The target is a NIPSNAP protein from Alphaproteobacteria.

Target sequence: MPQIIEILLYKLTPGTGGAFFETMQSISVPLHKQNGIDVVWHGQSMHDPDGYGLIRAFADMPALEAAQSALYASEAWRAGPREAIVSRIVTATRIVIPMNADAVNGLRKQGYYAHSAGS

Starting nanobody, numbered sequentially along the chain: QVQLVESGGGMVQPGGSLRLSCAASGFLSFNYSMSWVRRAPGKGPEWVSYIGAGGTGKIYADSVKGRFTISRDNAKNTLYLQMNSLKPEDTALYYCARTDHHFGGDYDYWGQGTQVTVSS

A model of the two together, with the target as the first chain:
């Protein structure tokens, strides 16, 4: 398998979806990229502004653990967005599945979604 | 009150062995994924090993495969790292960390660490 993806589905504290997206987009995702983590997609659910998705890609399970550990043990994460992100997550469900590069690129082309984009 | 306390570090010659312990209190460690992470002088954190919640799956960094073994004793609520064939490059402060299953990979608690020094 050339790659794996991790799919996270969050239920957020009611009313916080927009702020969560802003923190993800402006701070957390750039920090992921600085740590070599491929954030394929993130955004609010179209049907529920407080439902949230995050898709990250890795080469294999050891690469996933190494990259996530480096990020989450870093001072930039711990002193940066961590509290704003973690405090808003009520529940999370996570799966990790194989996915080839073409399929990952297809997901990436969808762009990010947020309910609070303009009127 | 969640607490993680590492012990078992020390000075050892190359080729030697050590067993690190991580005593957990305030939660049942069996219900959480747990990791060992190390920090060598002048370097950032480096993940070493992972054990899944419920005793599922064990994963190792390439640099320690075949030499280190992660395990857990649920009766003692304690996580272990058996380190064999130690090398100078294993010199580091070793931490155990609890993975926050609500977020998928974040560490919500970790200890102060135990020092491992491998030198002649």
């Amino acid at each position: 398998m050339p790659q794996i993806i991790e799919i996270l589905l969050y239920k957020l504290t009611p009313g916080t979806g927009g702020a969560f997206f802003e923190t993800m987009q402006s701070i957390s995702v750039p920090l992921h990229k600085q740590n070599g983590i491929d954030v394929v997609w993130h955004g609010q659910s179209m049907h529920d502004p407080d439902g949230y998705g995050l898709i990250r890609a890795f080469a294999d399970m050891p690469a996933l653990e190494a990259a996530q550990s480096a990020l989450y043990a870093s001072e930039a994460w711990r002193a940066g967005p961590r509290e704003a992100i973690v405090s808003r997550i009520v529940t999370a469900t996570r799966i990790v599945i194989p996915m080839n590069a073409d399929a990952v690129n297809g997901l990436r082309k969808q762009g990010y979604y947020a309910h609070s984009a303009g009127s | 009150q969640v607490q993680l306390v590492e012990s078992g570090g020390g000075m050892v010659q190359p080729g030697g062995s050590l067993r690190l312990s991580c005593a957990a209190s305030g939660f049942l460690s069996f219900n959480y994924s747990m990791s060992w992470v190390r920090r060598a002088p002048g370097k950032g954190p480096e993940w070493v090993s992972y054990i899944g919640a419920g005793g599922t799956g064990k994963i190792y960094a390439d640099s320690v495969k075949g030499r280190f073994t992660i395990s857990r004793d649920n009766a003692k609520n304690t996580l272990y790292l058996q380190m064999n064939s130690l090398k100078p490059e294993d010199t580091a402060l070793y931490y155990c960390a609890r993975t926050d299953h609500h977020f998928g990979g974040d560490y919500d608690y970790w200890g102060q660490g135990t020092q491992v020094t491998v030198s002649s």

All structures and binding changes described here are computational predictions, not experimental observations.

## Design 1

The binder's Gly105, in CDR3, only grazes target Gln68, Tyr72 and Arg94. What does phenylalanine in place of Gly105 do?

The edit is predicted to be tolerated, with no clear gain, and is not kept. The ring settles into a hydrophobic patch of target Tyr10, Tyr72, Trp77, Ile85, Val86 and Ile89. Losses elsewhere, including binder Tyr107's hydrogen bond to target Ser69, may offset this.

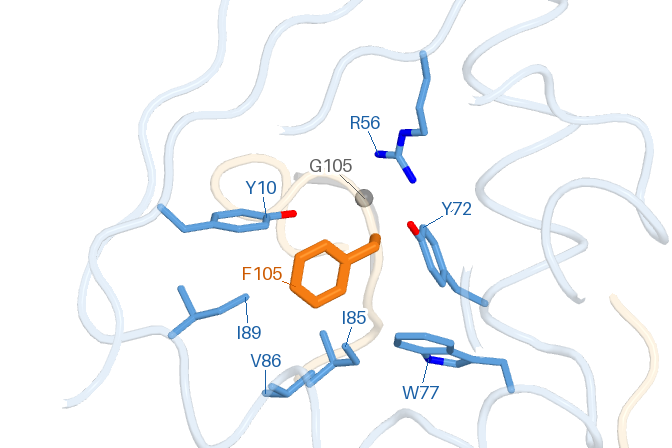
Phenylalanine (orange) in place of Gly105 (gray), with target residues (blue) including Tyr10, Tyr72 and Trp77. Each close-up shows one of several predicted models, with close polar atoms joined by dashes; the text counts only contacts that most of the models share.

## Design 2

In CDR2, binder Tyr50 rests on target Glu65 and Ile59 on target Pro62, while CDR3's Phe103 touches target Ile89. What follows from histidine in place of Tyr50, serine in place of Ile59 and isoleucine in place of Phe103?

The modelled interface deteriorates relative to the start, and no reliable pose emerges. Smaller side chains may lose packing, but no single edit can be blamed.

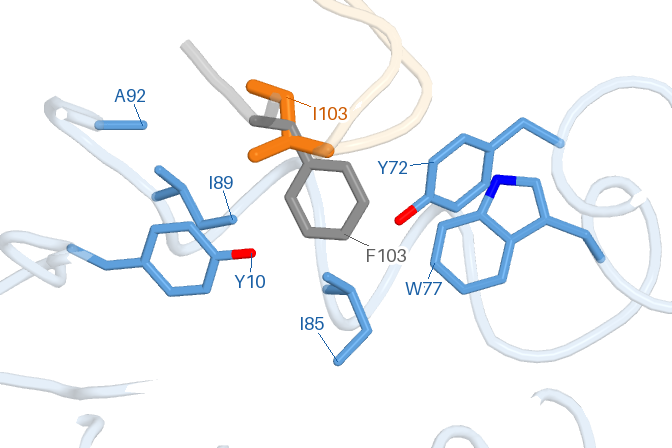
Isoleucine in place of Phe103, with target Tyr10, Trp77 and Ile89.

## Design 3

Binder Tyr107, in CDR3, lies against target Ser69, Tyr72 and Ala73 and hydrogen-bonds to that serine. How does serine in place of Tyr107 fare?

It is predicted to impair binding, leaving the pose uncertain. Serine keeps a hydroxyl but probably lacks the reach and surface to cover this helix.

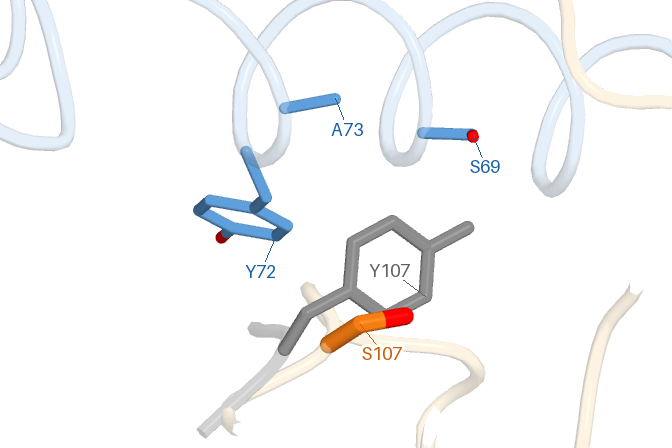
Serine in place of Tyr107, overlaid on the starting pose beside target Ser69, Tyr72 and Ala73.

## Design 4

What happens with serine in place of Tyr50, the binder ring that leans on target Glu65?

This is a poorer predicted binder than the start, with no dependable placement. A short polar side chain presumably cannot replace the ring's packing.

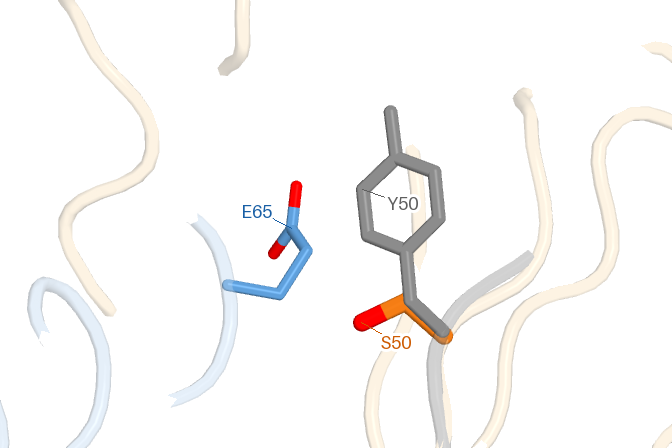
Serine in place of Tyr50, overlaid on the starting pose beside target Glu65.

## Design 5

The backbone of binder Gly104 hydrogen-bonds to target Arg56, and binder Gly105 makes little contact. Binder Asp106 touches target Tyr72, hydrogen-bonds to Trp77 and forms a salt bridge with Arg82. What about proline in place of Gly104, phenylalanine in place of Gly105 and glutamate in place of Asp106?

The combination is predicted to destabilize the complex, and its contacts are unresolved. Proline may constrain the loop, or the longer acid may misplace its charge.

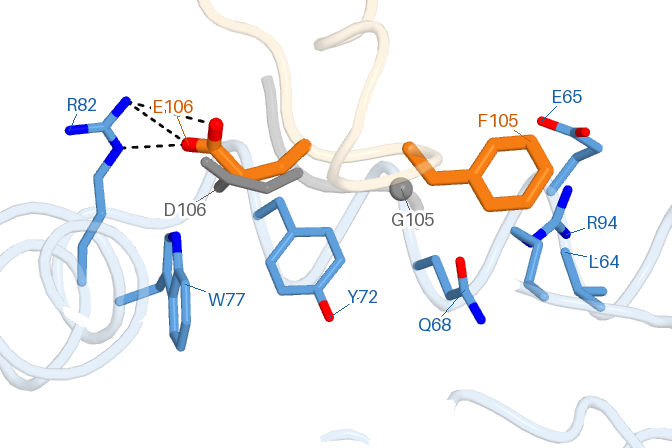
Glutamate in place of Asp106 and phenylalanine in place of Gly105, with target Gln68, Trp77 and Arg82.

## Design 6

Binder Ser35, in CDR1, has no steady contact, whereas Tyr50 and Ile59 meet target Glu65 and Pro62. What comes of leucine in place of Ser35, isoleucine in place of Tyr50 and threonine in place of Ile59?

Together they are predicted to be damaging. Without a trustworthy pose, lost CDR2 packing is only a plausible explanation.

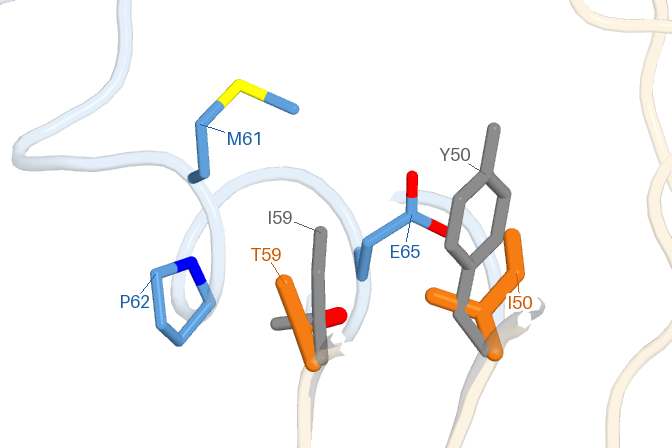
Threonine in place of Ile59 and isoleucine in place of Tyr50, overlaid on the starting pose beside target Met61, Pro62 and Glu65.

## Design 7

Binder Ile59, Phe103 and Tyr107 touch target Pro62, Ile89 and the helix around Tyr72, respectively. What is the effect of phenylalanine in place of Ile59, glutamate in place of Phe103 and leucine in place of Tyr107?

The modelled interface deteriorates and the pose is unclear. A charge near the hydrophobic patch could contribute, as could losing the tyrosine's hydrogen bond.

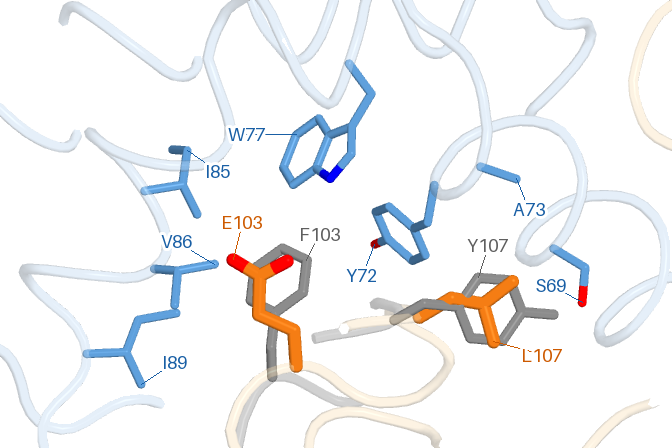
Glutamate in place of Phe103 and leucine in place of Tyr107, with target Ser69, Tyr72 and Ile89.

## Design 8

What does arginine in place of Ser35 do at a binder position with no steady partner?

It is predicted to be tolerated, about level with the start, and is not kept. The arginine forms a salt bridge with target Glu65, but the cost of stripping water from both charges may cancel the benefit.

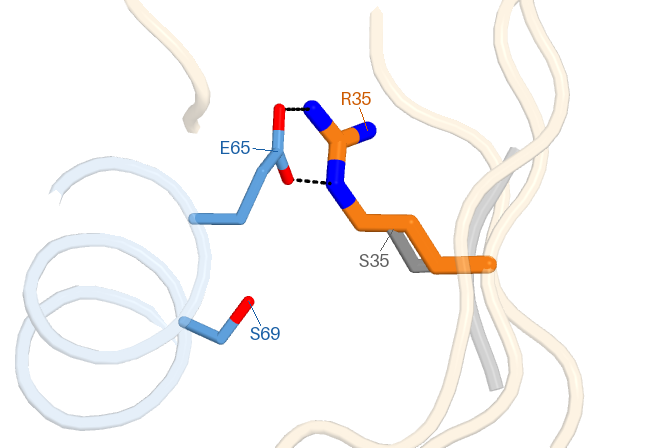
Arginine in place of Ser35, with target Glu65 and Ser69.

## Design 9

Binder Tyr50 meets target Glu65, Gly104 bonds to target Arg56, and Asp106 engages target Trp77 and Arg82. How do asparagine in place of Tyr50 and methionine in place of both Gly104 and Asp106 fare?

They are predicted to impair binding, and no pose is convincing. Losing the ring, the glycine's flexibility or the salt bridge could each matter.

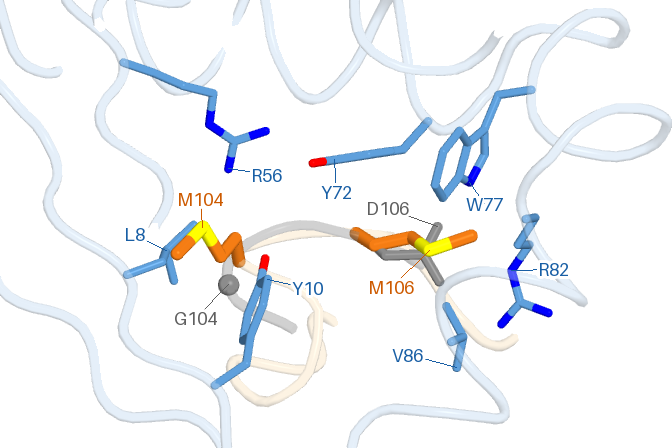
Methionine in place of Gly104 and Asp106, overlaid on the starting pose beside target Arg56, Trp77 and Arg82.

## Design 10

Binder Tyr50, Phe103 and Gly104 contact target Glu65, Ile89 and Arg56, respectively. What about histidine in place of Tyr50, leucine in place of Phe103 and glutamate in place of Gly104?

The result is a poorer predicted binder than the start. Its placement is too uncertain for contacts to explain why.

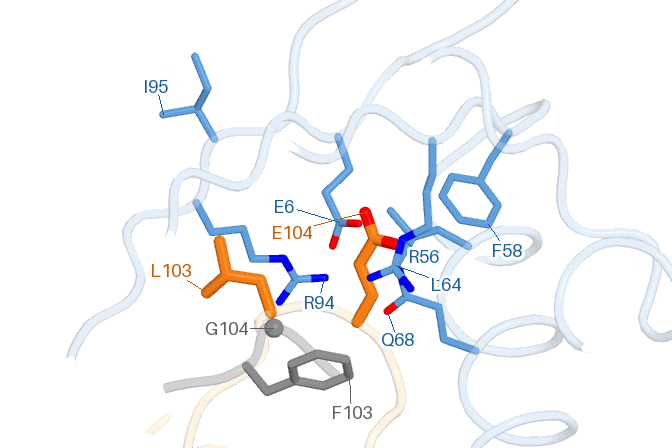
Leucine in place of Phe103 and glutamate in place of Gly104, overlaid on the starting pose beside target Glu6, Arg56 and Arg94.

## Design 11

Binder Tyr50 lies against the acidic target Glu65. What happens with lysine in place of Tyr50?

The edit is predicted to destabilize the complex, with no settled pose. Since serine also does poorly, the position probably depends on the ring, for which an opposite charge is no substitute.

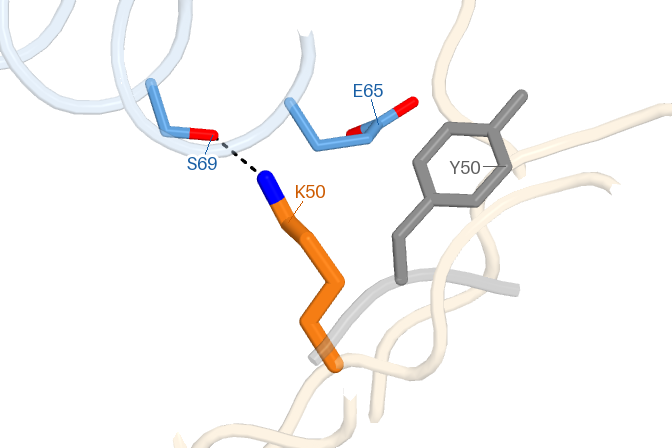
Lysine in place of Tyr50, with target Glu65 and Ser69.

## Design 12

Binder Gly57, in CDR2, makes no consistent target contact. What does threonine in place of Gly57 do?

It is predicted to be advantageous, and this becomes the best design so far. Thr57 has no steady partner either, so direct contacts do not explain the gain. It may restrict the loop's flexibility.

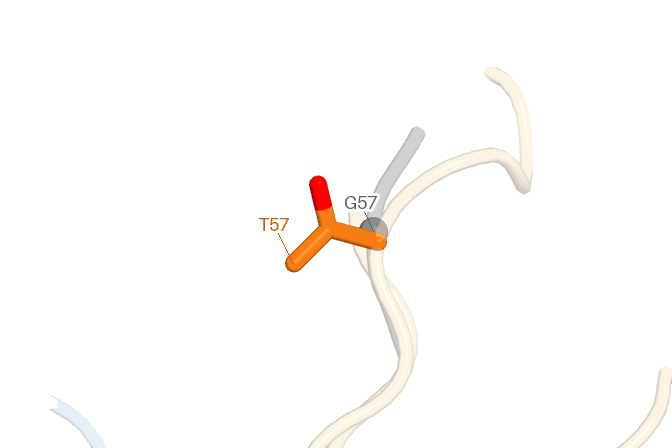
Threonine in place of Gly57, with no target residue near enough to show.

## Design 13

In the best design so far, CDR3's Thr99 has no steady contact and Gly105 only skims the target. Binder Phe103 now covers target Tyr10, Tyr72, Trp77, Ile85, Val86 and Ile89. What follows from histidine in place of Thr99, isoleucine in place of Phe103 and phenylalanine in place of Gly105?

The modelled interface improves greatly, and all three edits are carried forward with Thr57. His99 touches target Ser69. Ile103 occupies the hydrophobic patch, while Phe105 lies on target Leu64, Glu65 and Gln68, and their backbones hydrogen-bond to target Tyr72 and Gln68, respectively. Framework Arg39 gains a salt bridge with target Glu75.

The loop may benefit from covering two surfaces, whereas the lone Phe105 in design 1 reaches into the hydrophobic patch itself. The credit belongs to the combination.

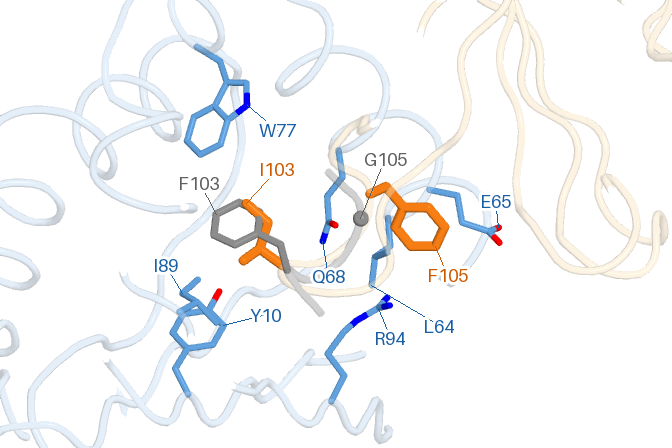
Isoleucine in place of Phe103 and phenylalanine in place of Gly105, with target Tyr10, Leu64, Gln68 and Trp77.

## Design 14

Binder Ile59 touches target Pro62 and Glu65, His99 touches target Ser69, and Tyr107 covers target Ser69, Tyr72 and Ala73. What comes of tyrosine in place of Ile59, glutamine in place of His99 and leucine in place of Tyr107?

This is a far poorer predicted binder than the best design so far. Tyr59 meets target Met61 and Pro62, and Gln99 hydrogen-bonds to target Glu65, but Leu107 retains only target Ser69. The missing ring and lost framework contacts with target Ala73 and Glu75 may contribute.

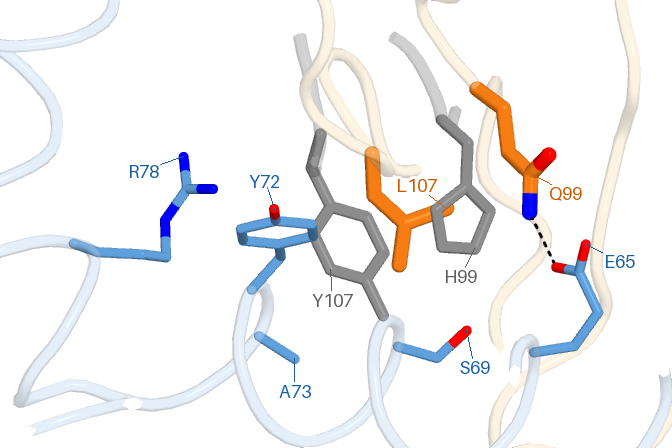
Leucine in place of Tyr107 and glutamine in place of His99, with target Glu65, Ser69 and Tyr72.

## Design 15

Binder Ile59 rests on target Pro62 and Glu65. What does tyrosine in place of Ile59 do alone?

It is predicted to be severely damaging. Tyrosine keeps both partners and adds target Ala66, so the contacts do not explain the drop. Touching more residues need not mean fitting better.

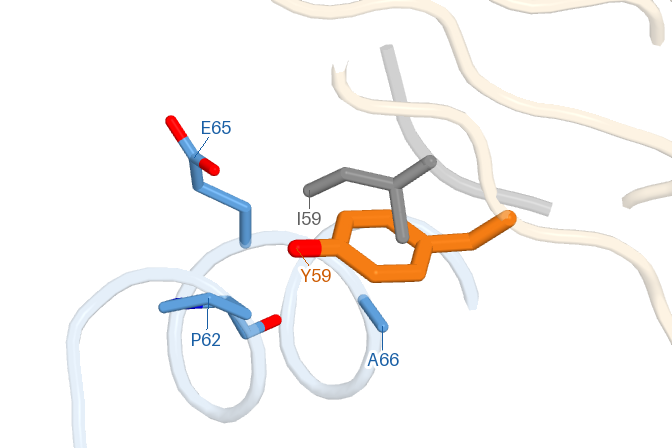
Tyrosine in place of Ile59, with target Pro62, Glu65 and Ala66.

## Design 16

Binder Ser35 brushes target Ser69, Ile103 sits in the hydrophobic patch, and Phe105 covers target Leu64, Glu65 and Gln68. What about glutamine in place of Ser35, tryptophan in place of Ile103 and isoleucine in place of Phe105?

The set is predicted to destabilize the complex greatly, and no reliable pose remains. Reversing the loop's aliphatic and aromatic side chains may spoil its fit, though the glutamine could also matter.

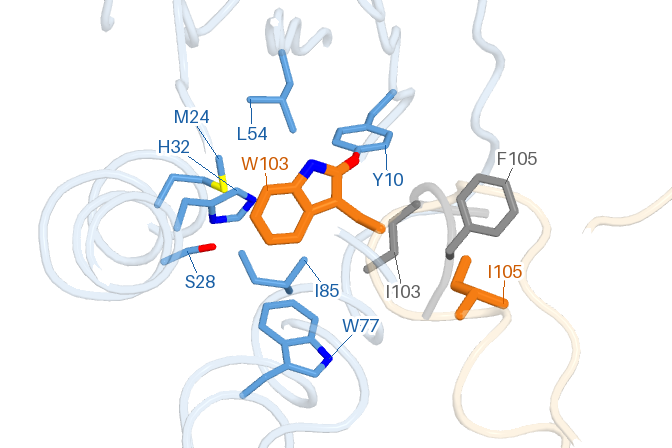
Tryptophan in place of Ile103 and isoleucine in place of Phe105, with target Tyr10, Trp77 and Ile85.

## Design 17

Binder Thr57 grazes target Glu65, CDR3's Asp108 grazes target Arg82, and Asp106 forms salt bridges with target Arg78 and Arg82. How do tyrosine in place of Thr57, leucine in place of Asp106 and glutamine in place of Asp108 fare?

The modelled interface deteriorates sharply, and the pose shifts. Tyr57 reaches target Met61 and Gln108 hydrogen-bonds to target Arg82, but Leu106 keeps only target Tyr72. Binder Arg39 loses its salt bridge and approaches the like-charged target Arg78. Disrupted charge pairing is a likely cause.

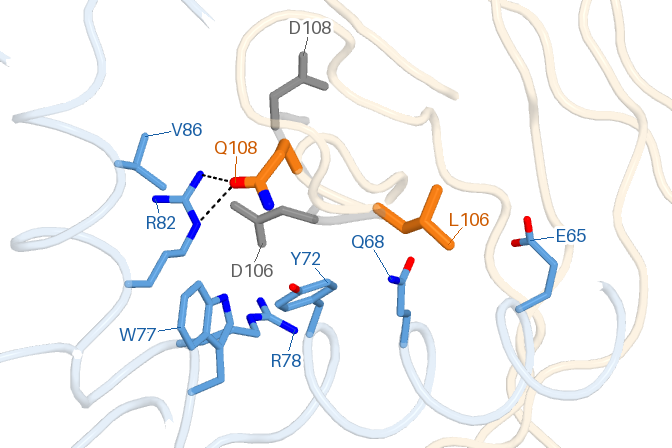
Leucine in place of Asp106 and glutamine in place of Asp108, with target Tyr72, Arg78 and Arg82.

## What the predictions favor

The best overall is design 13, a far better predicted binder than the start, with an interface modelled at moderate confidence. It carries Thr57, His99, Ile103 and Phe105.

Final sequence: QVQLVESGGGMVQPGGSLRLSCAASGFLSFNYSMSWVRRAPGKGPEWVSYIGAGGTTKIYADSVKGRFTISRDNAKNTLYLQMNSLKPEDTALYYCARHDHHIGFDYDYWGQGTQVTVSS

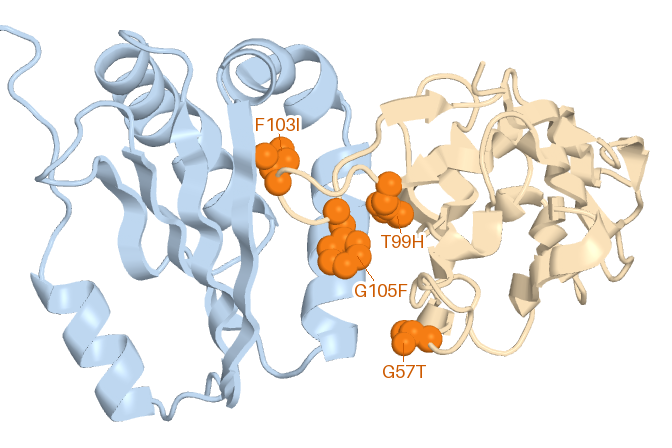
The final complex, with the target pale blue, the binder pale orange and side chains that differ from the start as orange spheres.

The predictions favor a CDR3 that combines hydrophobic coverage with polar anchors. Isoleucine at 103 sits on target Tyr10, Tyr72, Trp77 and Ile89, phenylalanine at 105 lies along target Leu64, Glu65 and Gln68, and histidine at 99 meets target Ser69. These three are supported only as a set. An aspartate at 106 pairs with target Arg78 and Arg82, and a tyrosine at 107 covers the target helix at Ser69, Tyr72 and Ala73.

In CDR2, they favor tyrosine at 50 against target Glu65, isoleucine at 59 against target Pro62, and threonine at 57, whose benefit appears indirect. Framework Val37, Pro45, Trp47 and Trp110 add packing, and Arg39 pairs with target Glu75.

They disfavor serine or lysine at binder position 50, serine at 107 and tyrosine at 59. Every design that replaces Gly104 or Asp106 also fares worse, although always alongside other edits.